# Designing a minibinder for a Chitinophaga HPt domain

The surface covered by the binder was a largely helical face of an HPt domain-containing protein from Chitinophaga, where hydrophobic side chains lay among acidic, basic and polar ones. The binder was a helical miniprotein of 85 residues.

Target sequence: MNQDPVFEFSEYFDNTFLLELYQNDIDYALDIFEITLSHYPTVLAELQVSVLENNWEEAILFAHRLKSGIRGLGFTQQANKLGHLHKLITIENAKDTPVINKLCHEIQFSLLSAIPIVRNEMNRMRLYLGMH

Starting binder: MSLEFLLDLLDRFLLRILPAFSDGSRSFKEVISDIFDFLDDIEDEFEEESDDDDDDSDDSLFAKVYRIIFKFLIALYREYRRRRR

The predicted pose of the binder on its target:
Amino acid sequence: MNQDPVFEFSEYFDNTFLLELYQNDIDYALDIFEITLSHYPTVLAELQVSVLENNWEEAILFAHRLKSGIRGLGFTQQANKLGHLHKLITIENAKDTPVINKLCHEIQFSLLSAIPIVRNEMNRMRLYLGMH
Amino acid sequence: MSLEFLLDLLDRFLLRILPAFSDGSRSFKEVISDIFDFLDDIEDEFEEESDDDDDDSDDSLFAKVYRIIFKFLIALYREYRRRRR
């Protein structure tokens, strides 16, 4: 009765960061998840193509563009990997192409696998909002 | 990085993006990309200034910047949905 139900993001997400970011405004969180899911799969595909073609100028652009959106979903480890990828391309002048390609593949697999996880989390948020 | 510096960067960014979205010279998808690029640039500035010594300033300010920019993104998203019908 006098207990506020608090939405808890599932184990796949950085719940501490997301709670600080969204402050239990789940309407707000849901809108951001919708926007981000409409966007990041396309950018991820563009990043993959850029790396396969050794187009490092585009790869830097797409890795940057992807990183903040992924962090806003609470995928902190994957955002950190995108930052590492960006540093491998810029600071190290992309000299270790096999390492870059391996890291990009790992990020690609992880973030593509995450799409149903994000979609399920959005459904959890919709159910939470429907009860209130 | 000072809050005033961040607000000045945000003001100049919004002055560039809002007219382009309003007059149709940039699509909503392009504006999303521009917003995430700007947010990453801000994040990189925090990383360059980041120290192990600051207890809570970077994380808290970082979340505040994300919150401000995401509120702007939501406003654009709601306008985009309205225009589709």

Nothing was measured: all structures were computed, and the effect of each change was inferred from the modelled interface. Each mutant was built on the current lead and compared with it, beginning with the starting binder, which could not be placed reliably on the target.

## Helix 3 and target F17, L21 and R71

With Y66M, the predicted affinity of the binder for the target rose sharply. The complex now had a well-defined arrangement, with M66, on binder helix 3, resting against target F17, L21 and R71. Flexible methionine probably fitted between these side chains more easily than a rigid tyrosine ring with a polar tip. This mutant became the current lead.

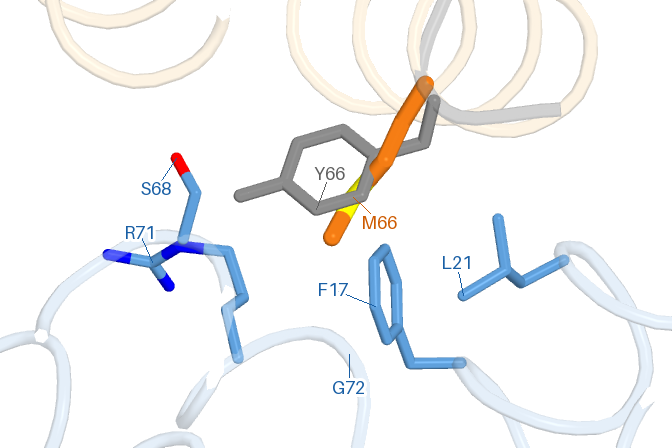
Y66M beside target F17, L21, R71 and G72, with the old side chain gray, the new one orange and target residues blue, as in all the close-ups. Here and below, any dashes link polar atoms that lie close in one sampled model; the text follows the consensus of the predictions, so the two can differ.

## Contacts along helices 2 and 3

When introduced together, F36V and S60N severely impaired predicted binding. In the lead, F36 on binder helix 2 lay against target H39 and G69, while S60 on helix 3 hydrogen-bonded to target E20. The mutant had no dependable placement. Valine may have been too short to replace the ring, but asparagine could also have contributed.

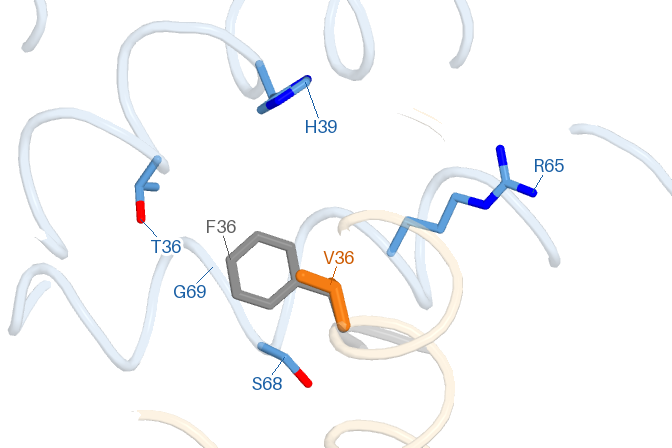
F36V with target T36, H39, R65, S68 and G69.

As a result of L39Q and A63N, computed affinity decreased steeply. Binder L39 had rested on target S68, and binder A63 on target F17 and E20. Both changes put polar amides where nonpolar side chains had made contact, and either might explain why the binding geometry became uncertain.

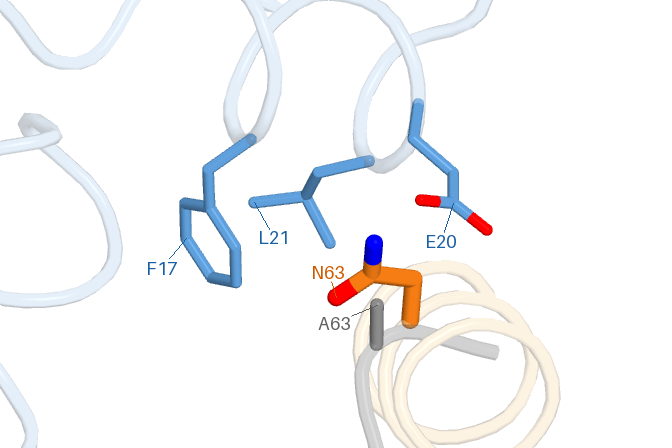
A63N with target F17, E20 and L21.

With D41E and E47A, predicted affinity fell. On helix 2, D41 had only grazed target H64, and E47 target K67 and K87; neither replacement kept a consistent contact. Binder D40 gained a hydrogen bond to the backbone of target R65, and binder E43 a salt bridge with target K67. Removing an acid near two lysines may have cost some attraction, but the contacts did not clearly explain the decline.

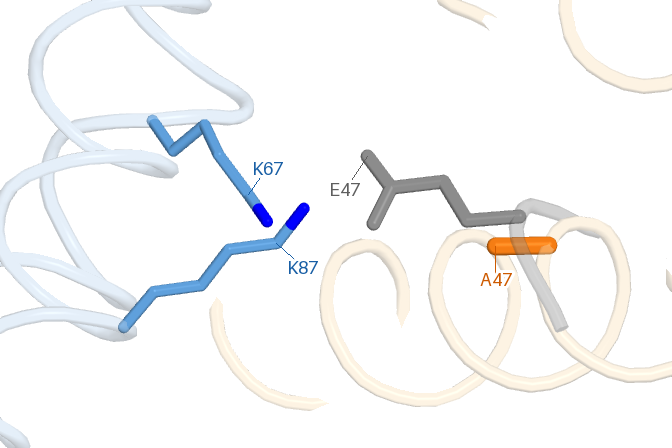
E47A with target K67 and K87.

## Helix 2 and target H39 and H64 to G69

Introduced alone, F36G greatly impaired modelled binding. It removed the ring that had met target H39 and G69, and the binder could no longer be positioned reliably. Glycine in a target helix leaves room for a large partner, which phenylalanine appeared to supply. Glycine in the binder would leave that room empty and could also loosen helix 2.

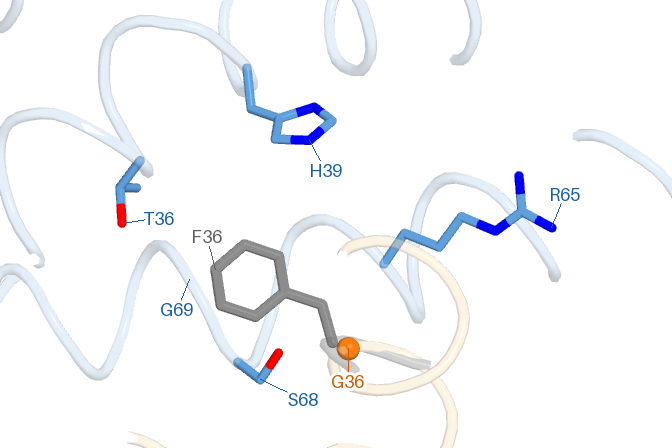
F36G with target T36, H39, R65, S68 and G69.

As a result of D40L, expected affinity decreased sharply. Binder D40 had sat against target H64, K67 and S68, hydrogen-bonding to both the side chain and the backbone of S68. With leucine, no clear binding arrangement emerged. A bulkier side chain unable to form hydrogen bonds was probably a poor match for this close, polar contact.

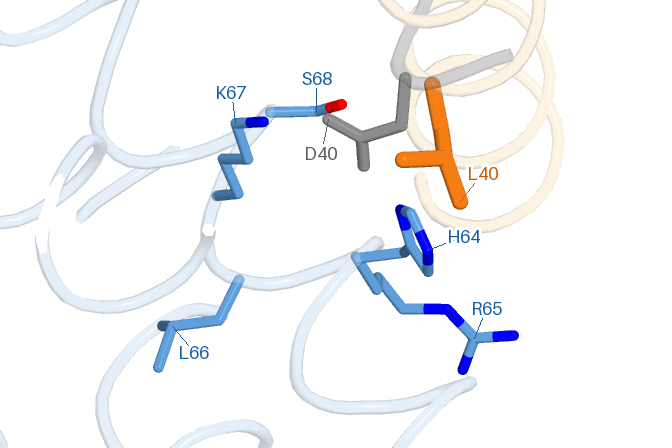
D40L with target H64, R65, K67 and S68.

With F36H and L73F, predicted affinity fell a long way, and the binder's placement was again uncertain. Histidine offered a smaller, more polar ring to target H39 and G69. On helix 3, phenylalanine added bulk where leucine had met target I35. The two effects could not be separated.

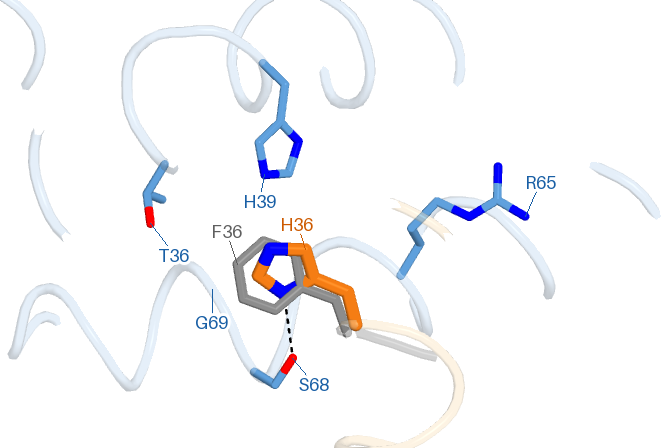
F36H with target T36, H39, R65, S68 and G69.

Together, S33P and D37E badly impaired computed binding. Both original helix 2 residues had touched target R65, and D37 had formed a salt bridge with it. The mutant lacked a reliable position. Proline may have distorted the helix, while glutamate preserved the charge but extended its reach.

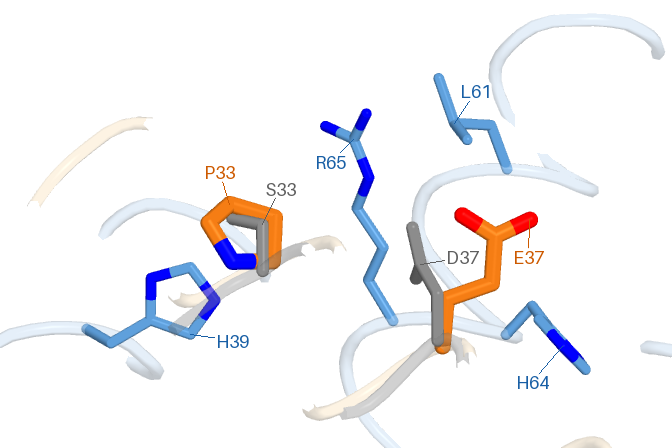
S33P and D37E with target H39, L61, H64 and R65.

## Target F17, E20 and R71, and the helix 2 contacts

As a result of F62V and A63K, predicted affinity decreased. Binder F62 had leaned on target R71, with which valine made no lasting contact. K63 kept alanine's contacts with target F17 and E20 and added a salt bridge to E20, while binder R67 gained a hydrogen bond to the backbone of target L21. These gains apparently failed to offset the loss of the ring or the cost of accommodating lysine.

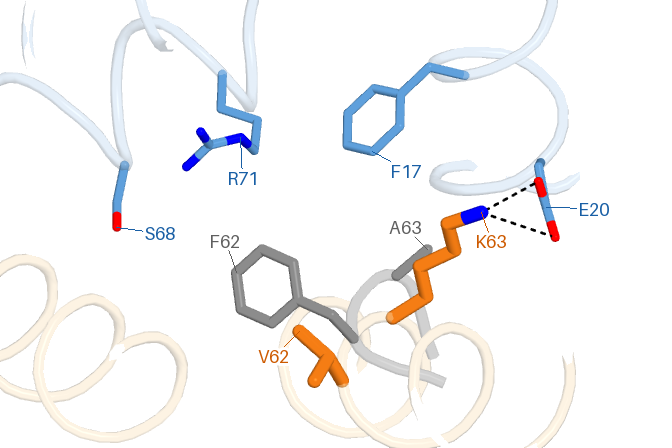
A63K and F62V with target F17, E20, S68 and R71.

With F36A and F62Y, modelled affinity dropped steeply, leaving no well-defined complex. Alanine removed the ring facing target H39 and G69, and tyrosine added a hydroxyl to the ring beside target R71. Given the F36G result, the change at binder position 36 was the likelier cause, although F62Y was not tested alone.

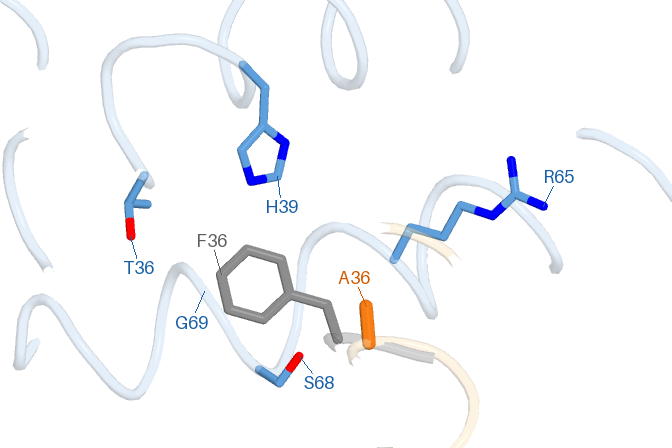
F36A with target T36, H39, R65, S68 and G69.

When introduced into the lead, M66T severely impaired predicted binding. Methionine had reached target F17, L21 and R71, whereas the threonine mutant could not be placed with any certainty. Short, branched and polar, threonine probably left this space unfilled. Taken with the original tyrosine, it suggested a need for both length and flexibility.

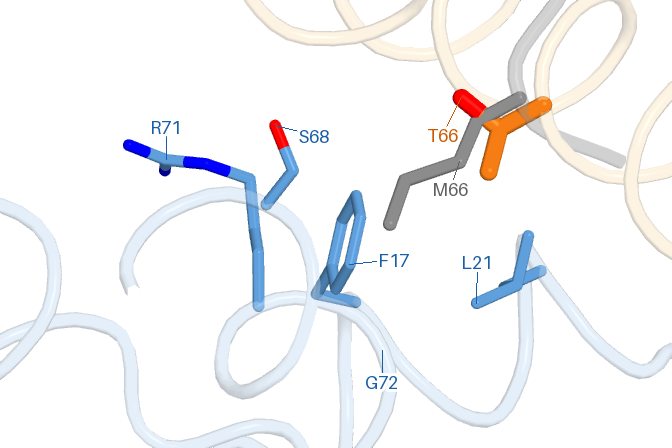
M66T with target F17, L21, S68, R71 and G72.

As a result of D37Y and S60E, expected affinity decreased greatly, and the binding arrangement became unclear. Tyrosine could not reproduce the salt bridge from binder D37 to target R65. Glutamate put a negative charge where binder S60 had hydrogen-bonded to the acidic target E20. Either mismatch could have been responsible.

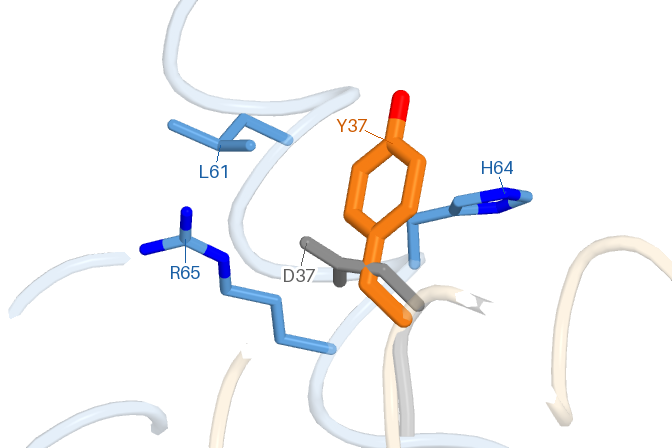
D37Y with target L61, H64 and R65.

## Around target I35, H39 and R65

With K29D and I32V, both on binder helix 2, predicted affinity rose. K29 had made no regular contact, while D29 lightly brushed target H39. V32 retained isoleucine's contacts with target I35 and H39, and binder E43 gained a salt bridge to target K67. That bridge had also appeared with D41E and E47A, so the contacts explained the gain only in part. Both changes were carried into the current lead.

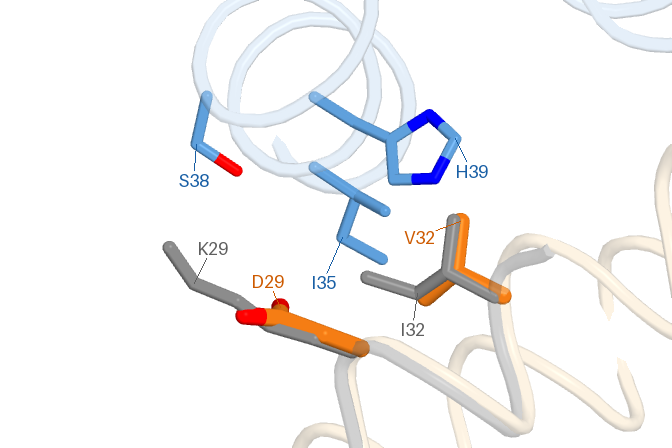
I32V and K29D with target I35, S38 and H39.

Introduced as a pair, S33R and E43W strongly impaired computed binding. Binder S33 had hydrogen-bonded to target H39; arginine lost that bond and brought a positive charge close to target R65. Binder W43 still lay against target R71 but lacked glutamate's salt bridges to K67 and R71. Both changes probably worked against the positive charge of this part of the target.

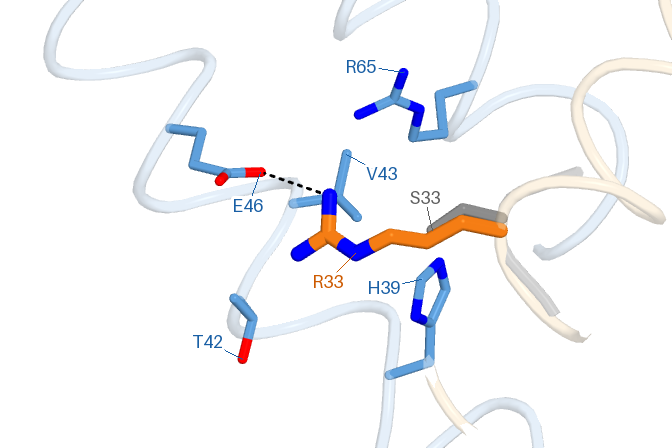
S33R with target H39, T42, V43, E46 and R65.

## Target H64 and S68, and the Y28 patch

As a result of D40S and I74V, predicted affinity increased. Binder S40 kept the hydrogen bonds to target S68 and added one to the backbone of H64, though it no longer touched K67. On helix 3, V74 met target Y28, D31 and I32, as isoleucine had. Binder F36 gained contacts with target T36 and R65 and a backbone hydrogen bond to S68, while binder L39 lost touch with S68. A smaller polar residue may have let helix 2 settle closer, but neither change was isolated. The current lead took on both.

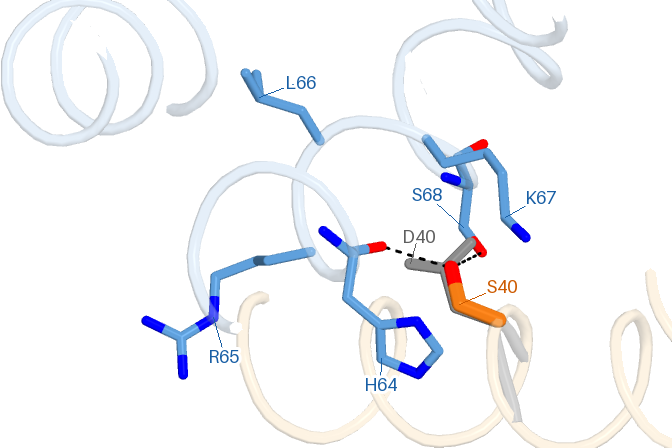
D40S with target H64, R65, K67 and S68.

With F70Q, predicted affinity stayed about where it was. On binder helix 3, glutamine kept the ring's contacts with target L21, Y28 and I32, lost those with Y22 and G72, and hydrogen-bonded to Y28. Binder F62 gained contact with target R71, while binder F36 and M66 lost side-chain contact with target S68 and F17, respectively, and binder S40 lost its backbone hydrogen bond to S68. Gains and losses seemed to balance, and the lead kept F70.

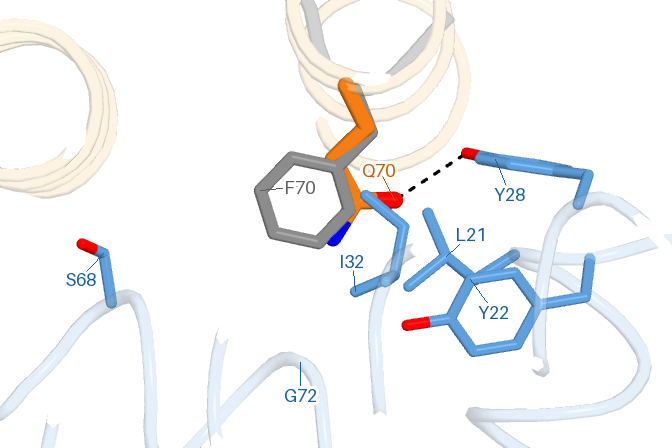
F70Q with target L21, Y22, Y28, I32 and G72.

## The complete interface

The best design carried Y66M, K29D, I32V, D40S and I74V. Its interface was modelled with confidence, and its predicted binding far exceeded that of the starting binder.

Final binder: MSLEFLLDLLDRFLLRILPAFSDGSRSFDEVVSDIFDFLSDIEDEFEEESDDDDDDSDDSLFAKVMRIIFKFLVALYREYRRRRR

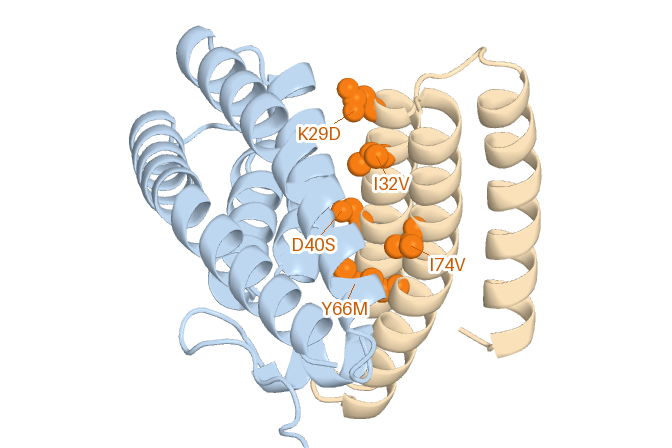
The whole final complex, with the target pale blue, the binder pale orange and side chains that differ from the start as orange spheres.

On helix 2, the predictions favored phenylalanine at binder position 36, over target H39 and G69, and a small hydrogen-bonding residue at 40, beside target H64 and S68. They were also consistent with keeping serine at binder position 33 and acids at 37 and 43, facing target R65, K67 and R71, although that evidence came from paired changes.

On helix 3, the predictions favored a long, flexible, nonpolar side chain at binder position 66, against target F17, L21 and R71. Binder position 70 tolerated phenylalanine or glutamine, and valine sufficed at 74, as it did at 32 on helix 2. Binder K71, R78 and R81 formed modelled salt bridges with the target's acidic patch of D25, D31 and E34, but were never varied.

The clearest changes to avoid were glycine at binder position 36, leucine at 40, and tyrosine or threonine at 66. Less directly, the predictions argued against other small or polar residues at 36, proline within helix 2, and like charges near target R65 or E20.